# Mutating a minibinder against a TetR family regulator

The target is a putative TetR family transcriptional regulator from Actinomycetes.

Target sequence: MAGRNAPGPVLGARVAGVIDGGVRVATIVSKEQYFEAALSVLADGGFKSLNIGVMCRRLGVTSGSFYNYFGNWEGFVRALLEYWEGRQNEVLRGTEFGSGDAHADLEMLRDITAGLDHAAEAAIRAWSMNDELVRTMLTRVDENRYKTTRRTIQGIVDDESTATALADLGTAMLFGYQQMVSSGRKVDRTRMFDDFVRFVMMSSMFGRSS

Starting binder: SDKEAKKLKKEAKKLLKKVKGDKEVYDLLKKLIDFVAEKVQNPEFAKRFFRFMIRFLEKYLKMKKKK

Structure prediction before any mutation:
């Protein structure tokens, strides 16, 4: 008999302020809202904090729509990882056509990298150590990023082994930055990724003449 | 392999000291060497990076001598 107490449609962005005593369904939530709630939970507390109850509380809903969208937990995880991977790939597509200026392309890549949700990604990377599905998806993301980074750097330096070494360094700096974020260390990420660009440009000055 | 990476790091830092006169370059390269030494947990990558840095520093110092 509880279903008759639901309030009418809620206009605007807010669930009518009822948190005491439980979560109430006030609006229709989308799959994307579940994914974003999950990424927020991951960023805040890592994979062990991620569950249906926490996401529903953050969204102000009961679990009915979750099961309608995803079927079960495994179905949600697959959809979440596909969502996250798709977003990472879309961000990289912005750099595939180039500006015609390799230095500007590298700076665009730096800015894209600095703008990532590093806390959520660090949590996904930790999760991959214990989950084959996550590991497989993250490996694809890392490979696509490496390819884009190396191609961008190859437009700046002539030597292939130099381009490889610098792309490897850029990858290591990303992983190391995310590790520092996870440990609560304060790091100026803008300066760090700027330093990488500076080193790439310095490296272009040496391998030109034989 | 971990022992070799530490040896290469030491060589890179020795060459880096010769660059102290160029503060901007010294500070940048020191940050990169320290980052790899402290934050990268892959000995094979660390060896490749320190070998690359040694070659970079040798070329940089050679270029400075030509002036």
């Amino acid at each position: 008999m509880a279903g008759r107490n639901a309030p009418g449609p809620v206009l605007g962005a807010r669930v009518a302020g009822v948190i005491d005593g439980g979560v109430r369904v006030a609006t229709i939530v989308s799959k994307e809202q579940y994914f974003e709630a999950a990424l927020s939970v991951l960023a805040d507390g890592g994979f062990k904090s991620l569950n249906i109850g926490v996401m529903c509380r953050r969204l102000g809903v009961t679990s009915g729509s979750f099961y309608n969208y995803f079927g079960n937990w495994e179905g949600f995880v697959r959809a979440l990882l596909e969502y996250w991977e798709g977003r990472q790939n879309e961000v990289l597509r912005g750099t595939e056509f180039g500006s015609g200026d390799a230095h500007a392309d590298l700076e665009m890549l730096r800015d894209i990298t600095a703008g990532l949700d590093h806390a959520a990604e660090a949590a996904i990377r930790a999760w991959s150590m214990n989950d084959e599905l996550v590991r497989t998806m993250l490996t694809r993301v890392d490979e696509n990023r490496y390819k884009t980074t190396r191609r961008t750097i190859q437009g700046i330096v002539d030597d292939e082994s130099t381009a490889t070494a610098l792309a490897d360094l850029g990858t290591a700096m990303l992983f190391g930055y995310q590790q520092m974020v996870s440990s609560g260390r304060k790091v100026d990420r803008t300066r760090m990724f700027d330093d990488f660009v500076r080193f790439v440009m310095m490296s272009s000055m040496f391998g030109r003449s034989s | 392999s971990d022992k070799e990476a530490k040896k290469l790091k030491k060589e890179a830092k020795k060459l880096l000291k010769k660059v102290k006169g160029d503060k901007e370059v010294y500070d940048l390269l020191k940050k990169l060497i320290d980052f790899v030494a402290e934050k990268v947990q892959n000995p094979e990558f660390a060896k490749r990076f320190f070998r690359f840095m040694i070659r970079f520093l040798e070329k940089y110092l050679k270029m400075k001598k030509k002036k």

All structures and outcomes here are computed predictions; none comes from an experiment.

## 1. F56Y, Y60W

On binder helix 3, F56 lies against target F199, M202, S203 and F206, while Y60 meets only F206. This variant ranks far worse than the start, which remains the working design. Both new rings keep the same partners, so the contacts don't explain the drop. Burying the Y56 hydroxyl in a mostly nonpolar patch may be costly.

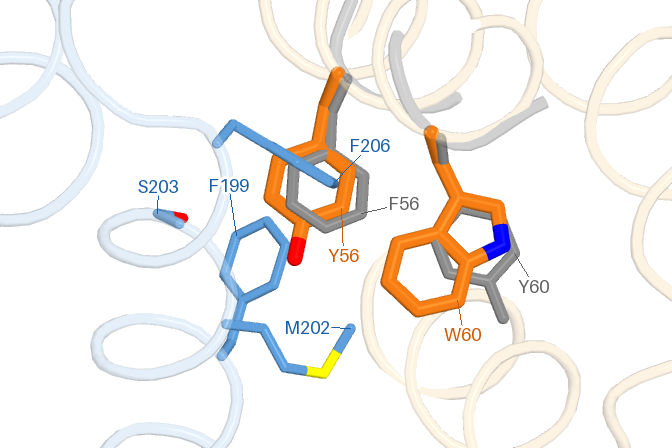
F56Y and Y60W, old side chains gray and new ones orange, with target F199, M202, S203 and F206 in blue. These views use one predicted model apiece and draw its polar contacts as dashes; the description keeps to bonds found in a majority of the models.

## 2. E24Q, F35L, V36L

On binder helix 2, F35 covers target A172, M173, G176 and M192; E24 grazes target R198, and V36 grazes target L169. The result ranks much worse and cannot be placed reliably. Target A172 and G176 are small and may leave a hollow that a ring fills better than leucine, though F35L is not tested alone.

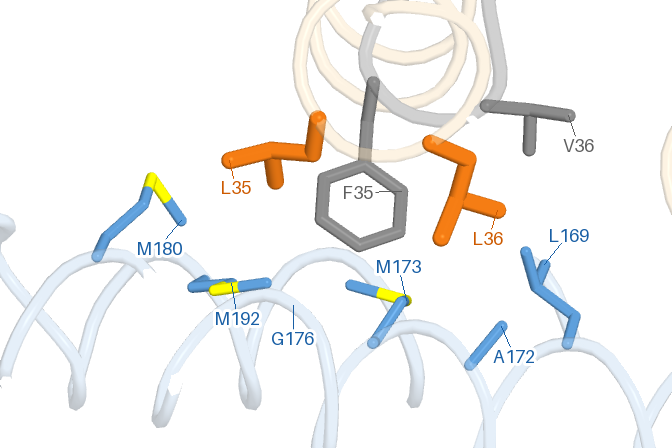
F35L and V36L laid onto the earlier pose, near target L169, A172, M173, G176 and M192.

## 3. L28I, M53Y

Binder L28, on helix 2, touches target D195, R198 and F199, and M53 reaches F199 from helix 3. Mutating both ranks far worse, leaving the binding mode uncertain. Isoleucine's branch near the backbone or tyrosine's bulk could upset the fit around target F199.

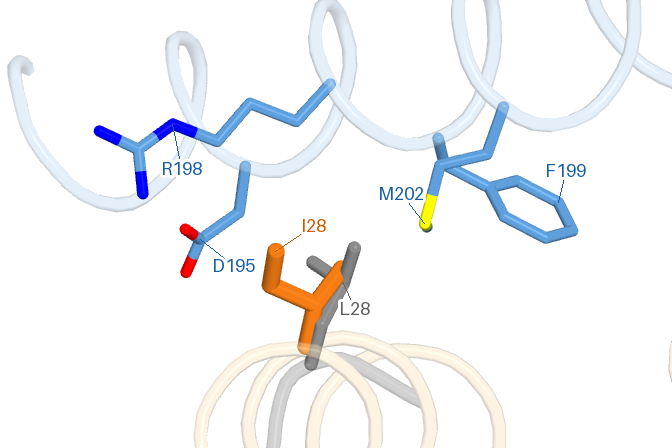
L28I with target D195, R198, F199 and M202.

## 4. F49L, F52L, M63W

Along binder helix 3, F49 touches target L169, F52 meets target T162, A165, L166 and F199, and M63 rests on target F206. This variant ranks far better and becomes the working design.

L49 adds target D168, L52 trades target T162 for L169, and W63 stays on F206. Elsewhere, binder L28 gains target M202 and L32 gains L169, while binder F45 loses L169 and M53 loses F199. The smaller leucines may let the helices settle more snugly, and tryptophan offers F206 a broad aromatic face, but the credit cannot be divided among the three.

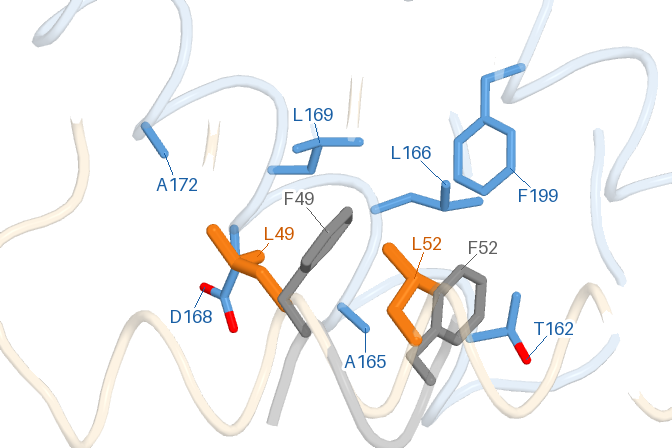
F52L and F49L with target T162, A165, L166, D168, L169 and F199.

## 5. E24K, L29H, R48L

In the working design, helix 2 sets E24 against target M202 and L29 against target F199, while R48 on helix 3 forms a salt bridge with target D168. The variant ranks much worse, with no dependable docking. A polar histidine beside F199 is one plausible cause, and the two charge changes may contribute.

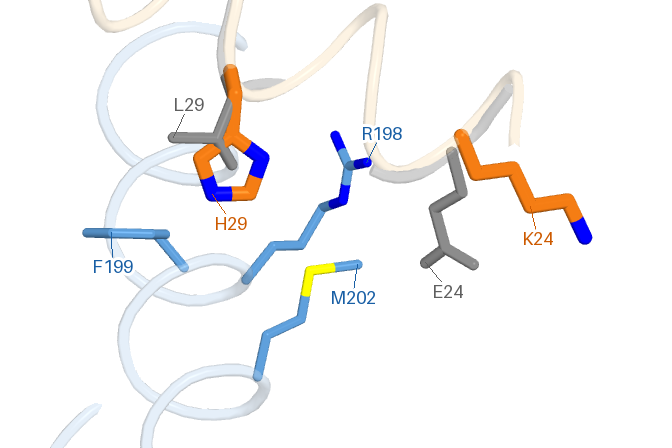
E24K and L29H laid onto the earlier pose, with target R198, F199 and M202.

## 6. L28Y, L49I, Y60I

Binder L28 sits among target D195, R198, F199 and M202; L49 meets target D168 and L169, and Y60 meets target F206. These mutations rank far worse. The complex is too uncertain to read contacts from, but tyrosine may be too large for position 28, and isoleucine suits a helix less well than leucine.

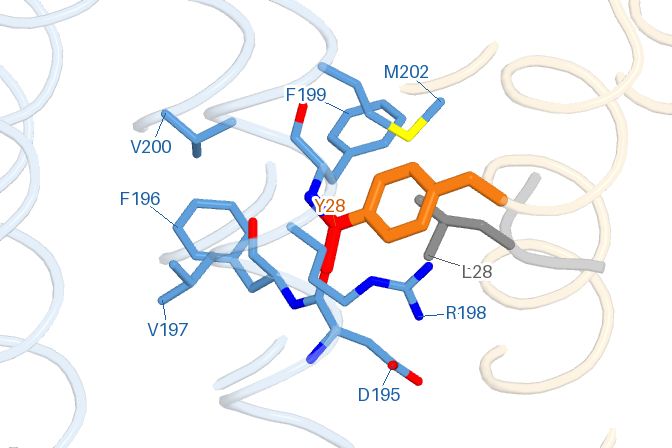
L28Y among target D195, R198, F199 and M202.

## 7. L28R, L32Y

Binder L28 and L32, a turn apart, share target F199, and L32 also reaches target L169 and M173. Replacing them ranks far worse. The binder docks differently, with R28 forming a salt bridge to target D168 and touching T171 and A172, and Y32 lying on target A165 and L169. The new charge pair apparently cannot replace the leucines' hydrophobic fit.

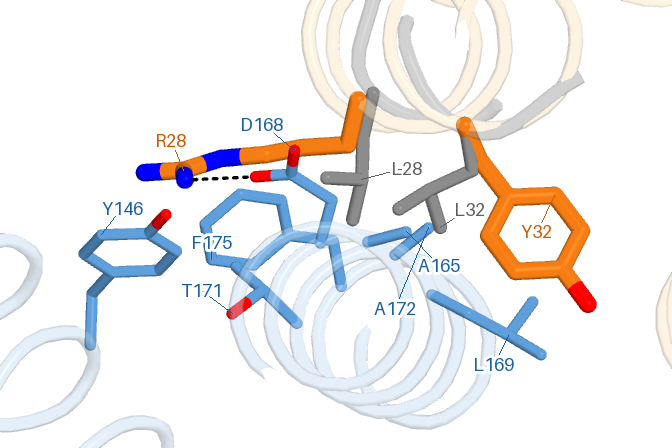
L28R and L32Y, the old binder laid onto the new pose, with target A165, D168, L169, T171 and A172.

## 8. R48W, L49K

Binder R48 pairs with target D168, and its neighbour L49 contacts both D168 and L169. The ranking is much worse, and no clear placement emerges. Lysine probably brings a charge onto nonpolar target L169, while tryptophan cannot keep the salt bridge.

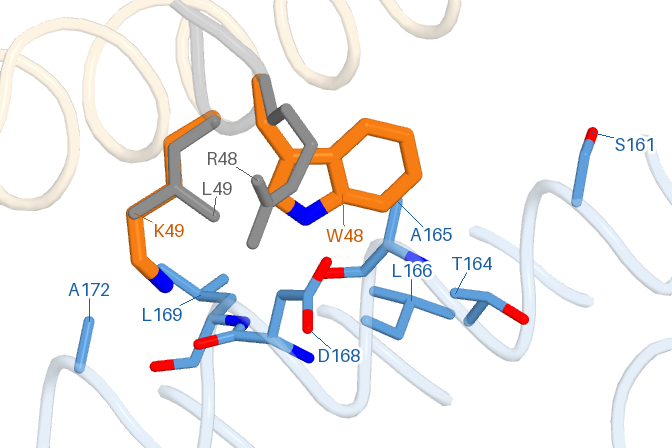
L49K and R48W laid onto the earlier pose, near target A165, D168 and L169.

## 9. F35Y, M53Q, F56L

Binder F35 covers the patch around target G176, M53 now just brushes target L169, and F56 spans target F199, M202, S203 and F206. This combination ranks far worse and yields no trustworthy complex. Added polarity at 35 and 53, or the lost ring at 56, could each weaken the predicted hydrophobic packing.

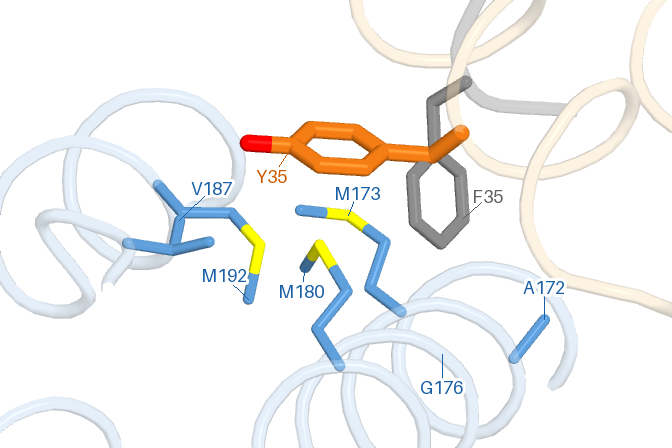
F35Y with target A172, M173, G176 and M192.

## 10. L28A, F45Y, L49E

Binder L28 fills the site beside target F199. On helix 3, F45 touches target D168 and A172, and L49 touches D168 and L169. The variant ranks far worse, its orientation unresolved. Alanine likely leaves a gap, and glutamate may be repelled by target D168.

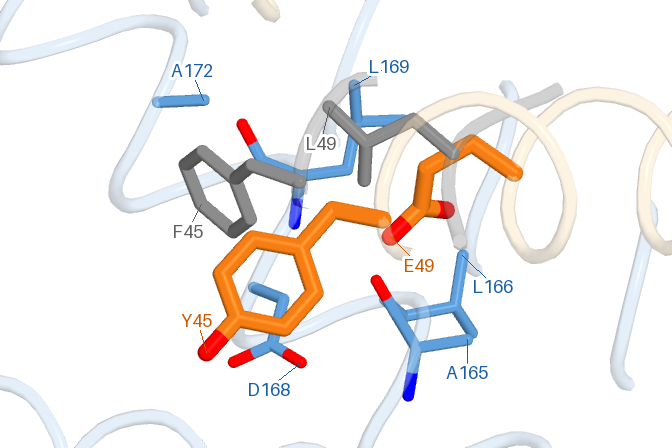
L49E and F45Y with target A165, D168, L169 and A172.

## 11. K31L, L32F

On binder helix 2, K31 makes a salt bridge with target D195, close to the positive R198, while L32 touches target L169, M173 and F199. The pair ranks worse. L31 still meets D195 but cannot pair with its charge, and F32 adds D195 to the old partners. Binder L28, F35 and K39 lose target M202, M192 and M180 respectively, suggesting that the larger ring nudges the helix outward.

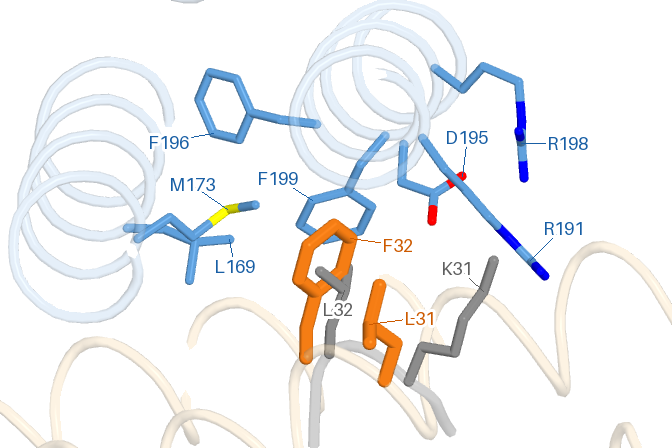
L32F and K31L with target L169, M173, D195, R198 and F199.

## 12. K39N, R48V

Binder K39, on helix 2, leans on target M180 near the like-charged R185, and R48 pairs with target D168. The ranking is essentially unchanged, so neither mutation is kept. N39 hardly reaches M180, which binder F35 picks up, and V48 meets target A165. The D168 salt bridge thus looks dispensable, at least in this combination.

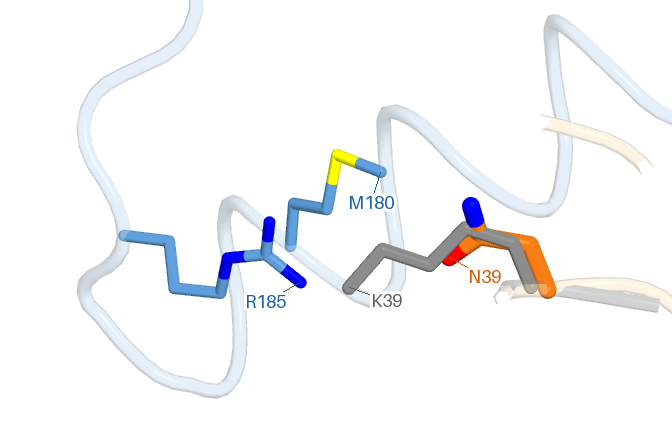
K39N with target M180 and R185.

## 13. L32M, L49I

Both binder leucines touch target L169; L32 also meets target M173 and F199, and L49 meets D168. The variant ranks far worse. M32 keeps F199 but exchanges L169 and M173 for D195, while I49 retains its partners. Binder F45 loses target A172 and L52 loses L169, although binder F35 gains M180. Side-chain shape seems to matter here even when hydrophobicity is preserved.

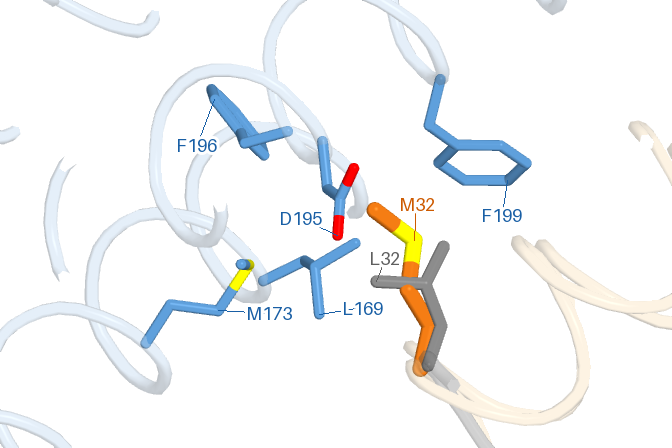
L32M with target L169, M173, D195 and F199.

## 14. L28A, L32M

Binder L28 and L32 both press against target F199. This pairing ranks much worse, and its position on the target is unclear. A short alanine and a flexible methionine probably cover that ring poorly, though neither mutation is isolated.

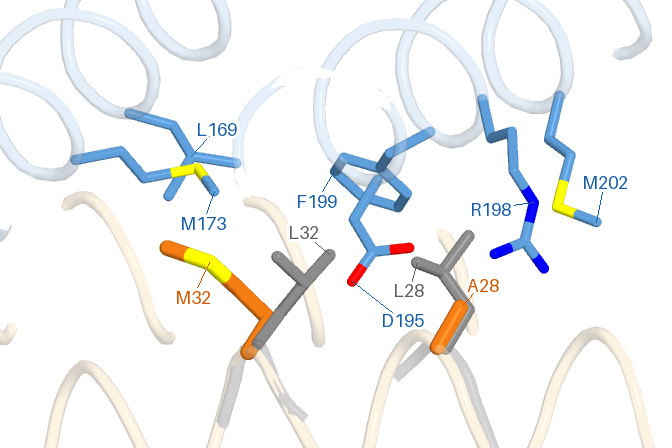
L32M and L28A laid onto the earlier pose, with target M173, D195, F199 and M202.

## 15. L29M, K31R

Binder L29 touches target F199, and K31 pairs with target D195. This variant ranks better and is carried forward as the working design. M29 stays on F199; R31 keeps the salt bridge and adds contact with target R191, while binder L32 loses target L169. Arginine's longer reach and flat tip may outweigh the nearby positive charges of target R191 and R198, but methionine could equally be responsible.

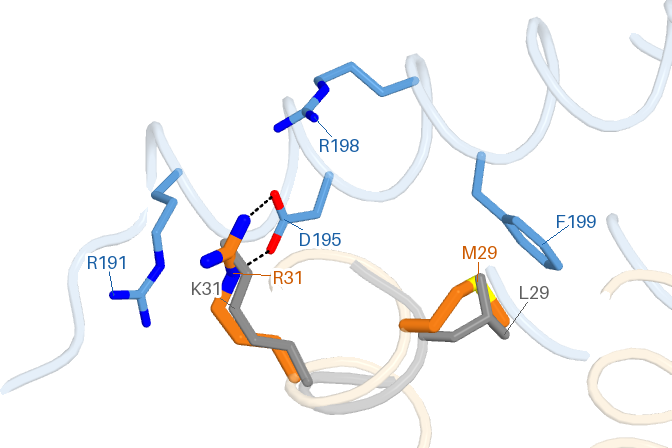
K31R and L29M with target R191, D195, R198 and F199.

## 16. E24Y, F45Y

Binder E24 now only skims target R198, and F45 lies on target D168 and A172. The two tyrosines rank about level with the working design and are not kept. Y24 rests against target R198 and M202, and Y45 adds a hydrogen bond to the D168 backbone. These extra contacts may merely repay the cost of displacing water.

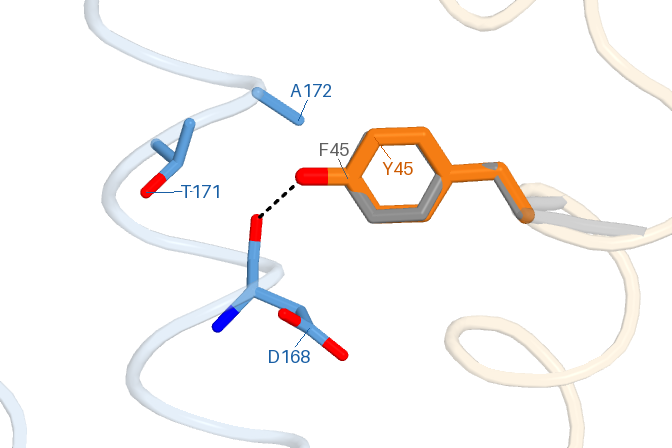
F45Y with target D168, T171 and A172.

## What this target wants from a binder

The best design is variant 15, which carries L29M, K31R, F49L, F52L and M63W. It ranks far better than the start, and its interface is predicted with confidence.

Final binder: SDKEAKKLKKEAKKLLKKVKGDKEVYDLMKRLIDFVAEKVQNPEFAKRLFRLMIRFLEKYLKWKKKK

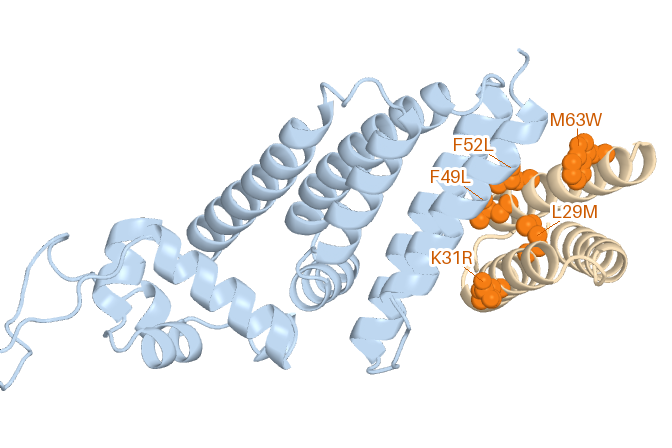
The final complex, target pale blue and binder pale orange, with side chains that differ from the start as orange spheres.

The predictions favor two helices presenting a closely fitted hydrophobic face to target L169, M173, F199, M202 and F206. At its centre they favor leucine at binder positions 28, 32, 49 and 52, with methionine accepted at 29. Aromatics flank these: binder F35 over target A172 and G176, F56 between target F199 and F206, and Y60 and W63 on F206. At the rim they favor a positive residue at binder 31 to pair with target D195, arginine in the best design. Binder positions 24, 39, 45 and 48 tolerate some substitutions without gain.

Variants that bring polar or charged groups into the hydrophobic face, or reshape binder L28 or L32, rank worse, so the predictions argue against such changes. Because every variant combines mutations, these preferences for single positions remain inferences.